# Reading a Designed Interface: A Minibinder Against a PncC-Family Amidohydrolase

The target was an amidohydrolase of the PncC family from Pseudomonas, and the chain used may be a single domain of it. Structures and outcomes alike were computed, not measured: each verdict on binding rests on a score that a model predicted for the interface.

Target sequence: MQNIEQAVHFLEKYNLVLSTAESATAGLLAATVAAVPGCDGVLESGFVVYSKRAMQSTLGVKPETLETFGMNSEEVAREMALGVLMASSADIILAITGAPTADDKRDQEVYDGAMCFACATRLAEHQGVTSETVTFPGDNNERRAAAARHALLRLPYYYERLRQTS

The starting design was a minibinder of 74 residues.

Starting design: MTEEERELAEEALEEFLEKVKAGEDKPNVFLVKNVPFDEDFSVGLSYSRNRKESTLRIIVKRGKEIIYRLRIEN

A model of the two together, with the target as the first chain:
Amino acid sequence: MQNIEQAVHFLEKYNLVLSTAESATAGLLAATVAAVPGCDGVLESGFVVYSKRAMQSTLGVKPETLETFGMNSEEVAREMALGVLMASSADIILAITGAPTADDKRDQEVYDGAMCFACATRLAEHQGVTSETVTFPGDNNERRAAAARHALLRLPYYYERLRQTS
Amino acid sequence: MTEEERELAEEALEEFLEKVKAGEDKPNVFLVKNVPFDEDFSVGLSYSRNRKESTLRIIVKRGKEIIYRLRIEN
Repeated sequence: MQNIEQAVHFLEKYNLVLSTAESATAGLLAATVAAVPGCDGVLESGFVVYSKRAMQSTLGVKPETLETFGMNSEEVAREMALGVLMASSADIILAITGAPTADDKRDQEVYDGAMCFACATRLAEHQGVTSETVTFPGDNNERRAAAARHALLRLPYYYERLRQTS
Repeated sequence: MTEEERELAEEALEEFLEKVKAGEDKPNVFLVKNVPFDEDFSVGLSYSRNRKESTLRIIVKRGKEIIYRLRIEN
């Protein structure tokens, strides 16, 4: 069984400060981190941007990206992560968007139950971003909880993909 | 897609790929472009690249309906 404390220990080990960007998980990612003893040293901020307007105005997600790919896309998740990176002092950003409940497939590219993740870093004056899409089983709340856990447990994977070799 | 639509989408893709090529020296690239041809027909393009991977996505829409999509990974 994977343990969320591992994510906090990873951040501590590598001296990384985390900030988060969330739409559908509505703050659950940040709350999951905050529940771990020792989070004060690793969690800086969390942004919840539940609407297209908030994504644009708060995190600078581009209207063109939203029009082209919809809110529930890796492209939007990437821009959310980059937006928080610019708005905070954090070293690493986790962003989640997606559709834990699909009301109508006509409005979106994204599949029912699919959640889109992005991780952005600021390393050696360079910004990097990676993303993935993962489908989760279960009801709306189970999918939100699974997505928040997934993002945190994937931190070593995202970090390795984004760090520069010296 | 009609032959004319295909030709327009290919033209949009070629122009987009020139922008991708212009950024080939950078360690990370992320580009998005929407190319409308009329009120109901458009081509959406995205490209991302990091140290380990790249992805090109193409979405062609008629109205809200996606009539063609392609995802190319390396």

This design sat across three neighboring parts of the target: a helical stretch from Glu64 to Glu79, a strand around Gln127 to Thr130, and a segment from Glu160 to Thr165. In the model, the binder's Val32, Ser46 and Ile59 gathered around the target's Phe69, with Ser46 also hydrogen-bonded to Glu75. Binder Phe30 lay against Glu75, Arg78 and Glu79. Charge pairs joined binder Arg57 to target Glu75, and binder Glu53 to target Arg161. The side chains of binder Asn28 and Lys61 reached the target's backbone at Gln127 and Thr68, while the binder's own backbone at Asn34 hydrogen-bonded to Glu64.

Each variant below was compared with the baseline, meaning the best design up to that point.

## 1. Ser46Arg

Ser46Arg placed a long, charged side chain in the middle of the binder's second strand. Predicted affinity decreased sharply, and the baseline was kept. Serine had rested against the target's Phe69 and Glu75 and hydrogen-bonded to Glu75; the model gave arginine no trustworthy placement. Since arginine's charge should have suited Glu75, size is the likelier problem.

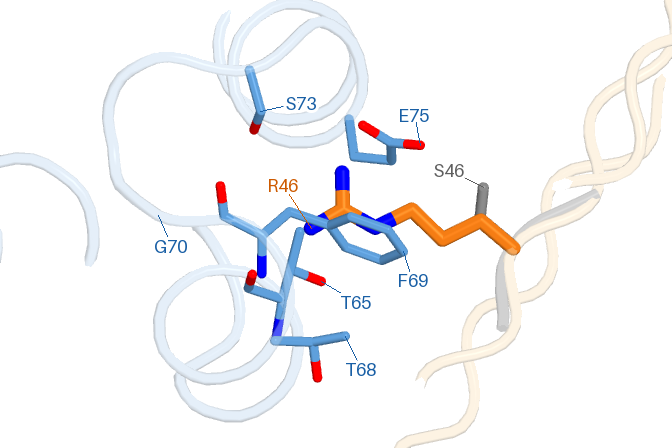
Ser46Arg laid onto the earlier design's pose, with the old side chain gray, the new one orange, and target residues including Phe69 and Glu75 blue. Dashes in these pictures mark polar contacts in a single prediction; the discussion ignores those that don't recur across predictions.

## 2. Val32Leu

Val32Leu lengthened a nonpolar side chain on the first strand. The replacement was predicted to be harmful, so the baseline did not change. Valine had filled a space beside the target's Thr65 and Phe69, whereas leucine could not be placed with confidence. Polarity was unchanged, which suggests that the pocket had little room for a larger group.

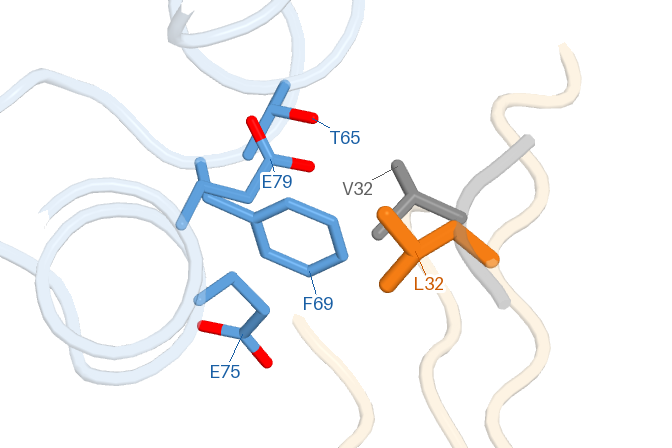
Val32Leu beside the target's Thr65 and Phe69.

## 3. Asn28Gln/Glu53Tyr

This variant combined Asn28Gln in a loop with Glu53Tyr on the third strand. Computed binding stayed about level, and the baseline was retained. Gln28 lost the hydrogen bond to the backbone of the target's Gln127 but lay against Gln127 and Gly128. Tyr53 gave up the salt bridge with Arg161 and rested on that residue instead. The binder's Glu73 formed a new salt bridge with Arg161, while binder Lys52 lost its contact there. The new contacts may have made up for the lost ones.

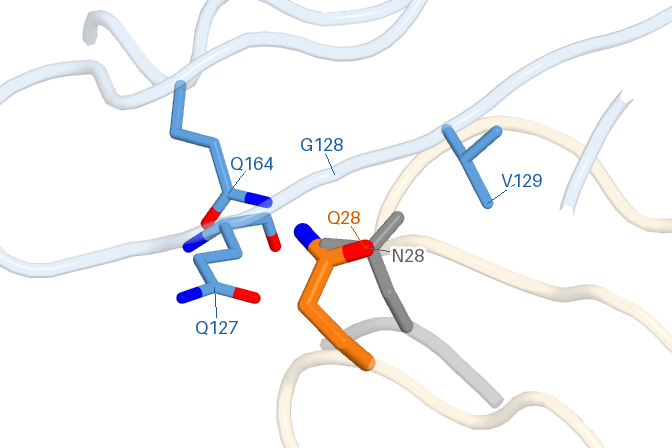
Asn28Gln near the target's Gln127 and Gly128.

## 4. Arg51Leu/Glu53Pro

Here Arg51Leu, in a loop, was joined by Glu53Pro at the start of the third strand. The pair was computed to be strongly unfavorable and was not carried forward. Arg51 had made only light contact with the target's Glu160, Arg161, Arg163 and Thr165, but Glu53 had held a salt bridge with Arg161. Neither new side chain was placed reliably. Proline cannot form that charge pair and also restricts the backbone, a plausible reason for the loss, though the two replacements were not separated.

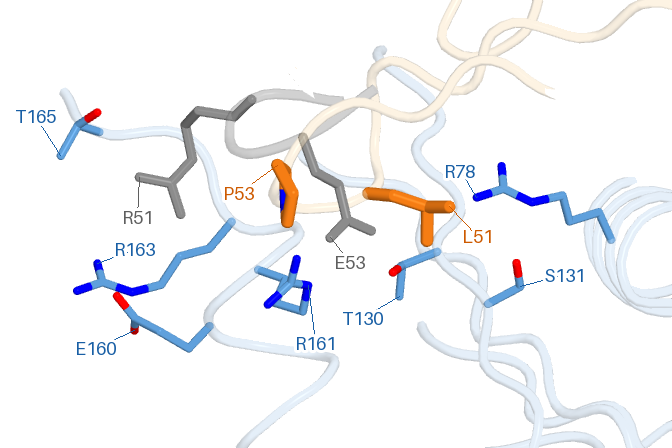
Arg51Leu/Glu53Pro laid onto the earlier design's pose, near the target's Glu160, Arg161 and Arg163.

## 5. Ser46Phe/Ser48Trp

Two serines on the second strand became aromatic: Ser46Phe and Ser48Trp. The model predicted a large loss, and the baseline stood. Ser46 had touched the target's Phe69 and hydrogen-bonded to Glu75; Ser48 had only brushed Arg78. Neither aromatic ring received a dependable position. Their bulk probably did not fit where serines had sat close to the target, but the variant cannot say which of the two cost more.

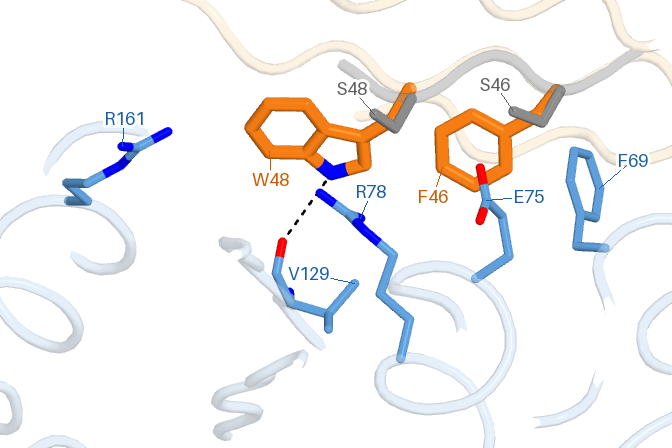
Ser46Phe/Ser48Trp near the target's Phe69, Glu75 and Arg78.

## 6. Phe30Ile/Leu45Glu

Phe30Ile, on the first strand, was tested together with Leu45Glu on the second. Predicted affinity fell a long way, leaving the baseline in place. Phe30 had covered parts of the target's Glu75, Arg78 and Glu79, and Leu45 had lain lightly near Thr68 and Phe69. The model was unsure of both new side chains. A charged group close to Phe69 is a reasonable suspect, but the replacements came together and the blame cannot be assigned.

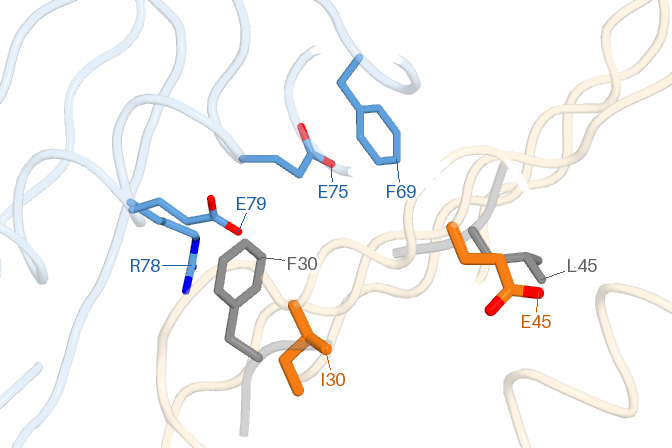
Phe30Ile/Leu45Glu laid onto the earlier design's pose, near the target's Phe69, Glu75, Arg78 and Glu79.

## 7. Phe30Lys/Arg69Asn

Phe30Lys, on the first strand, was paired with Arg69Asn on the fourth. Computed binding went down, and the variant was set aside. The binder also settled in a different pose. Lys30 kept none of the lasting contacts that Phe30 had made with Glu75, Arg78 and Glu79. Asn69 gained a hydrogen bond to the target's Glu74, and its backbone bonded with that of Thr133. Lysine's charge may have been unwelcome near Arg78, although the shifted pose makes any single cause uncertain.

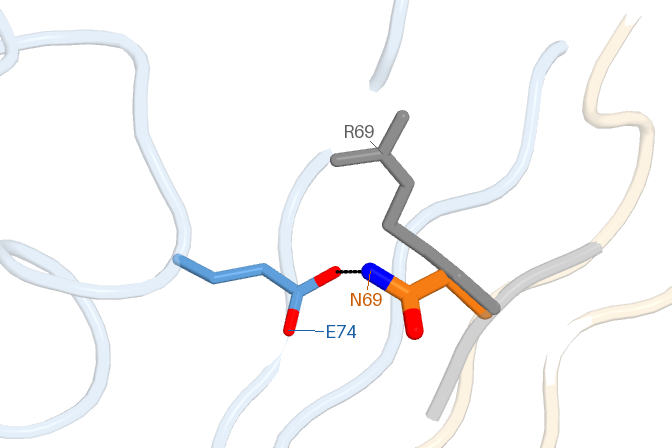
Arg69Asn near the target's Glu74, with the old binder laid onto the new pose.

## 8. Lys64Ser

Lys64Ser shortened a loop side chain and removed its charge. It was predicted to be harmless, with no real change in either direction, and the baseline stayed. Lys64 had only grazed the target's Arg106, and Ser64 only grazed Asp107. With so little contact before or after, this position probably lay at the fringe of the interface.

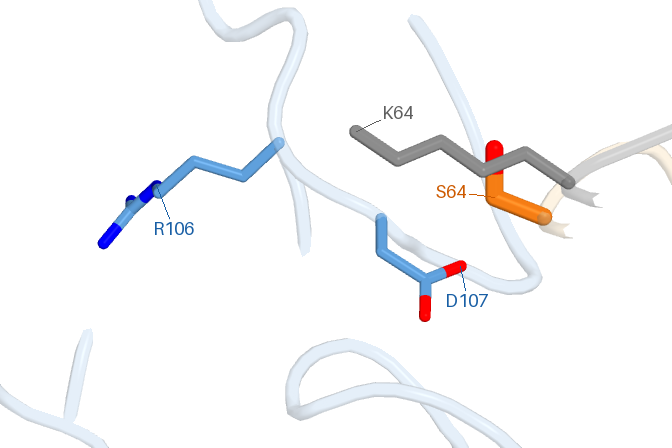
Lys64Ser near the target's Arg106 and Asp107.

## 9. Arg51Glu/Arg69Asp

Two basic residues became acidic: Arg51Glu in a loop and Arg69Asp on the fourth strand. Predicted affinity increased, and this variant became the new baseline. Glu51 settled against the target's Gln164, while Asp69 made no lasting contact. Elsewhere, binder Arg57 shifted its packing from Glu75 to Phe69, and Ile59 now also touched Thr68. An acid at position 51 may suit a neighborhood containing the target's Arg161 and Arg163, but the two replacements were never tested apart.

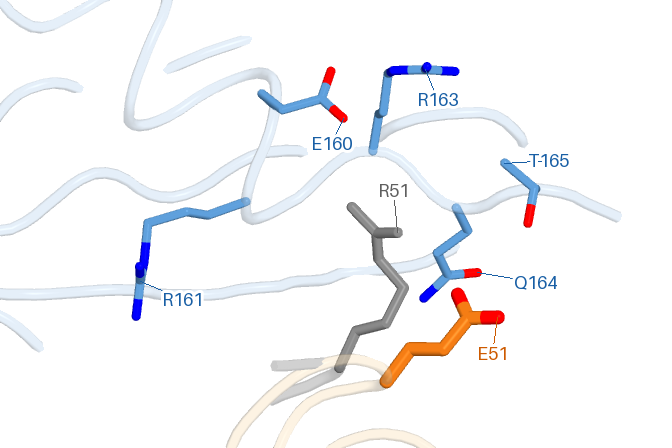
Arg51Glu near the target's Glu160, Arg161, Arg163 and Gln164.

## 10. Phe30Tyr

Phe30Tyr added a hydroxyl group to the aromatic ring on the first strand. The replacement was computed to be favorable, and it was carried forward as the new baseline. Tyr30 still lay against the target's Arg78 and Glu79, reached Leu82, and gained hydrogen bonds to Glu79 and to the backbone of Glu75. Those polar contacts are the likely source of the gain. Binder Ser48 also came to rest on Arg78, though binder Arg71 now stood near that residue with the same charge.

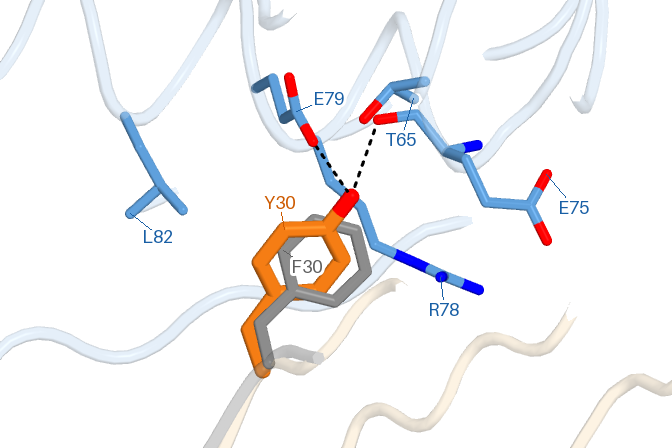
Phe30Tyr near the target's Glu75, Arg78, Glu79 and Leu82.

## 11. Leu45Phe/Arg57Lys

Leu45Phe enlarged a nonpolar side chain on the second strand, and Arg57Lys exchanged one basic residue for another on the third. A predicted loss followed, so the baseline remained. Phe45 touched the target's Phe69 as lightly as Leu45 had. Lys57 kept the salt bridge with Glu75 and lay against both Phe69 and Glu75. Binder Glu51 even gained a hydrogen bond to the backbone of Thr165. The listed contacts do not explain the decline.

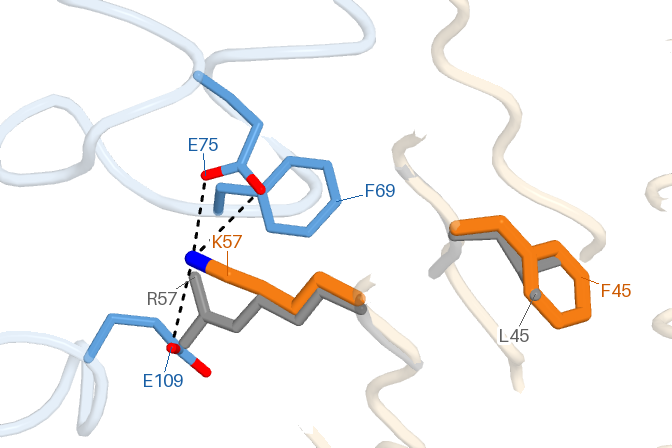
Leu45Phe/Arg57Lys near the target's Phe69 and Glu75.

## 12. Asn28Val/Glu53Leu

Asn28Val, in a loop, and Glu53Leu, on the third strand, both replaced polar groups with nonpolar ones. Computed binding went down, and neither replacement was kept. Val28 rested on the target's His126, Gln127 and Gly128 but lost the hydrogen bond to the backbone of Gln127. Leu53 still touched Arg161, without the former salt bridge or the hydrogen bond to Thr130. New contacts from binder Asn50 and Glu73 to Arg161 did not prevent the decline. Losing polar partners at both positions is a likely reason, but their shares are unknown.

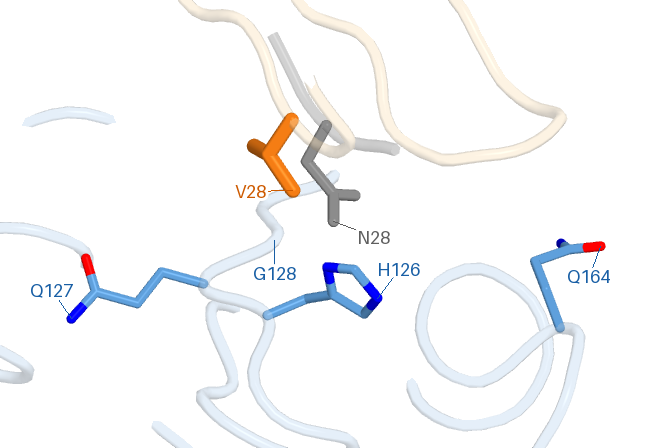
Asn28Val near the target's His126, Gln127 and Gly128.

## 13. Glu53Asp

Glu53Asp kept the negative charge on the third strand but shortened the side chain. Predicted affinity was essentially unchanged, and Glu53 remained in the baseline. Asp53 preserved the salt bridge with the target's Arg161, though the hydrogen bond to Thr130 and the packing against Arg161 were gone. Binder Glu51 gained a hydrogen bond to the backbone of Thr165. Keeping the charge pair may have been enough to hold the prediction steady.

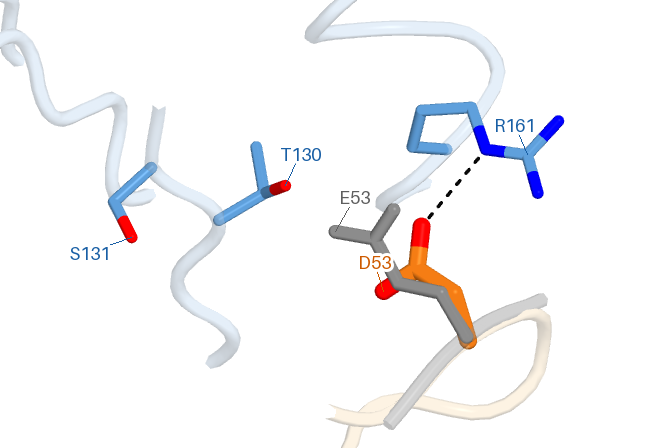
Glu53Asp near the target's Thr130 and Arg161.

## 14. Gly44Gln/Ile59Tyr

Gly44Gln, on the second strand, and Ile59Tyr, on the third, both introduced larger side chains. The combination was predicted to be very harmful, and the baseline was left as it was. Gly44 had passed close to the target's Thr68 and Phe69, and Ile59 had packed against the same two residues. The model could not settle either replacement. Crowding around Phe69 is the simplest inference, with no way to divide it between the two.

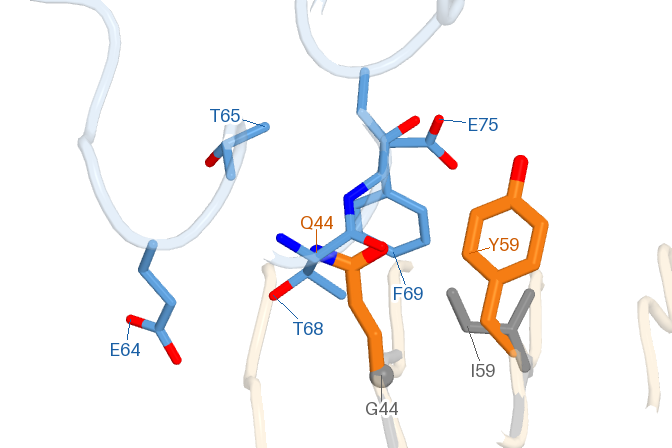
Gly44Gln/Ile59Tyr laid onto the earlier design's pose, near the target's Thr68 and Phe69.

## 15. Asn34Arg

Asn34Arg put a long basic side chain on the first strand. It made almost no difference to predicted affinity, so Asn34 stayed in the baseline. The binder's backbone at this position kept its hydrogen bond to the target's Glu64. Arg34 also packed against Glu64 and Glu67 and formed a salt bridge with Glu67. The cost of holding a long, flexible side chain in place may have offset that added charge pair.

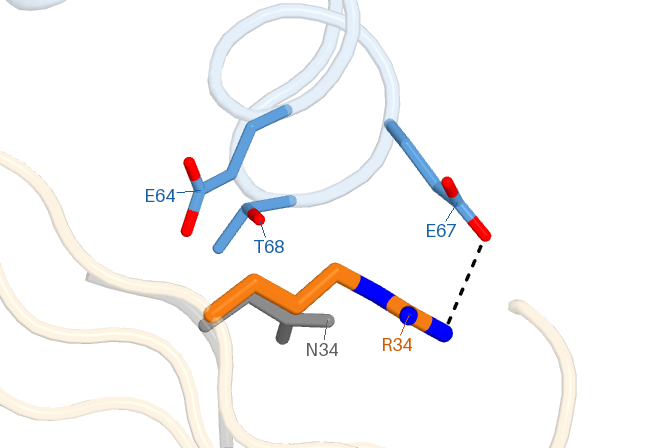
Asn34Arg near the target's Glu64 and Glu67.

## 16. Pro27Phe

Pro27Phe exchanged a compact, rigid loop residue for a large aromatic one. The model predicted a large loss, and Pro27 was retained. Proline had rested against the target's His126, but Phe27 held no lasting contact with the target. A new contact between binder Tyr30 and Glu75 did not compensate. The larger ring was probably a poor fit for the space proline had occupied.

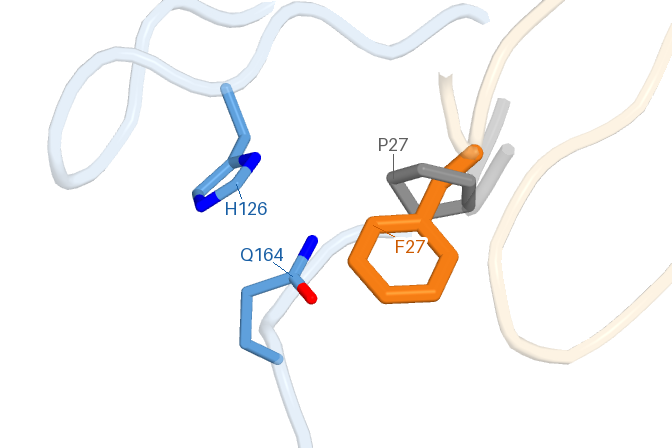
Pro27Phe near the target's His126.

## 17. Pro27Asn/Lys61Glu

Pro27Asn, in the loop, was combined with Lys61Glu on the third strand. Predicted affinity dropped steeply, and the baseline was unchanged. Pro27 had touched the target's His126, while the Lys61 side chain had hydrogen-bonded to the backbone of Glu67 and Thr68. Neither new residue was placed with confidence. An acid at position 61 would probably be repelled by Glu67, but the change at position 27 may also have contributed.

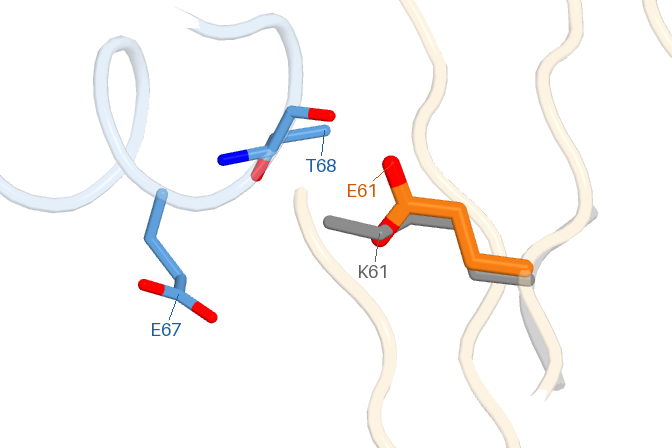
Lys61Glu laid onto the earlier design's pose, near the target's Glu67 and Thr68.

## 18. Glu51Ile/Lys61Asp

Glu51Ile, in a loop, came with Lys61Asp on the third strand. The variant was computed to be highly unfavorable, and the baseline held. Glu51 had lain against the target's Gln164, and Lys61 had again bonded to the backbone of Glu67 and Thr68. The model gave no reliable position for either replacement. Repulsion between Asp61 and Glu67 is again plausible, although losing the acid at position 51 could have added to the damage.

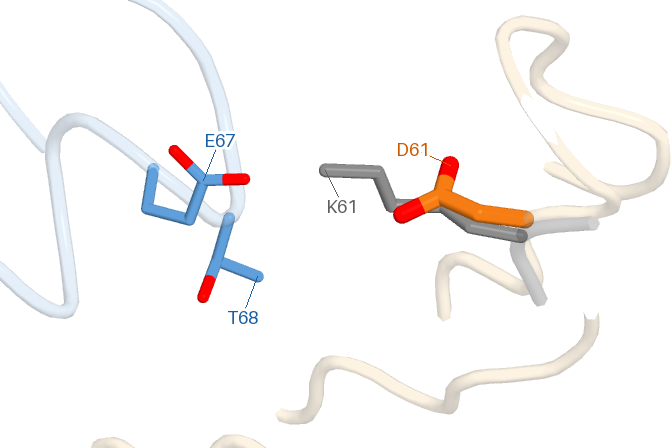
Lys61Asp laid onto the earlier design's pose, near the target's Glu67 and Thr68.

## 19. Tyr30Asn/Glu65Lys

Tyr30Asn, on the first strand, was tested with Glu65Lys on the fourth. Computed binding went up, and the variant became the baseline. Asn30 lost the hydrogen bonds to Glu79 and to the backbone of Glu75, but gained one to the target's Arg78 and still touched Leu82. Position 65 had no lasting contact before or after. Binder Arg71 no longer crowded the like-charged Arg78, which may have helped. The contacts explain the gain only in part, and it cannot be credited to either replacement alone.

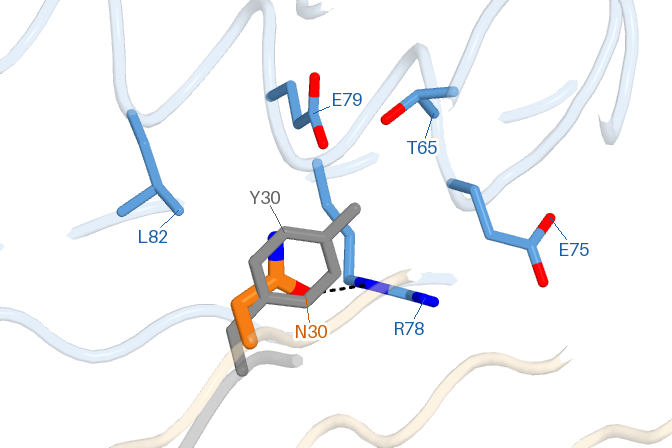
Tyr30Asn near the target's Glu75, Arg78, Glu79 and Leu82.

## The final design

The last variant was the overall best, with predicted affinity far above that of the starting design. It carried Phe30Asn, Arg51Glu, Glu65Lys and Arg69Asp relative to the start.

Final design: MTEEERELAEEALEEFLEKVKAGEDKPNVNLVKNVPFDEDFSVGLSYSRNEKESTLRIIVKRGKKIIYDLRIEN

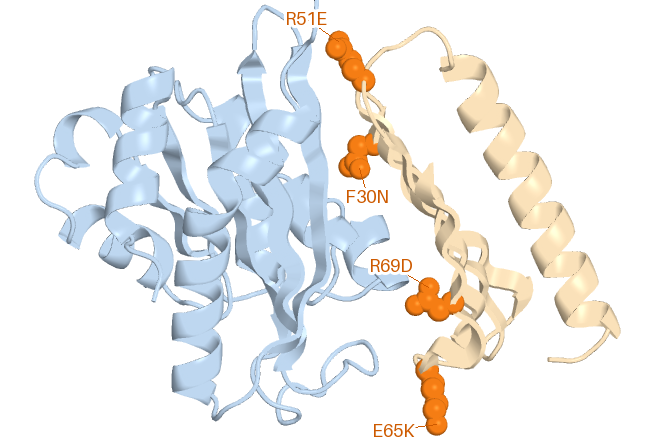
The whole final complex, with the target pale blue, the binder pale orange, and side chains that differ from the start shown as orange spheres.

## What this target wants from a binder

The predictions favor a close fit around the target's Phe69. Val32, Ser46 and Ile59 of the binder met there in the final model. Leucine at position 32 and arginine at position 46 were each predicted to be harmful on their own. The larger residues tried at positions 44, 46 and 59 in paired variants pointed the same way, with less certainty. Compact side chains are the safer choice here.

Position 30, facing Arg78 and Leu82, favors a neutral side chain that can hydrogen-bond. Tyrosine was favorable by itself; asparagine followed in a favorable pair. Isoleucine and lysine appeared only in unfavorable pairs.

At position 53, an acid that pairs with Arg161 is a sound choice, and aspartate did about as well as glutamate. Tyrosine was tolerated in a pair, so the acid may not be essential. Glutamate at position 51 belonged to a favorable pair, but its own effect remains unproven.

Lysine at position 61 is best kept: its side chain reached the backbone of Glu67 and Thr68, and both variants with an acid there fared far worse, each alongside another change. At position 27, proline is preferred over phenylalanine. A polar residue at position 28 seems prudent, since asparagine could reach the backbone of Gln127, though valine was tested only in a pair.

Positions 34 and 64 tolerated the single replacements tried. The salt bridge gained at position 34 brought no predicted benefit, a reminder that an added contact is not always an added advantage. Above all, the predictions advise against bulk near Phe69 and acids beside Glu67.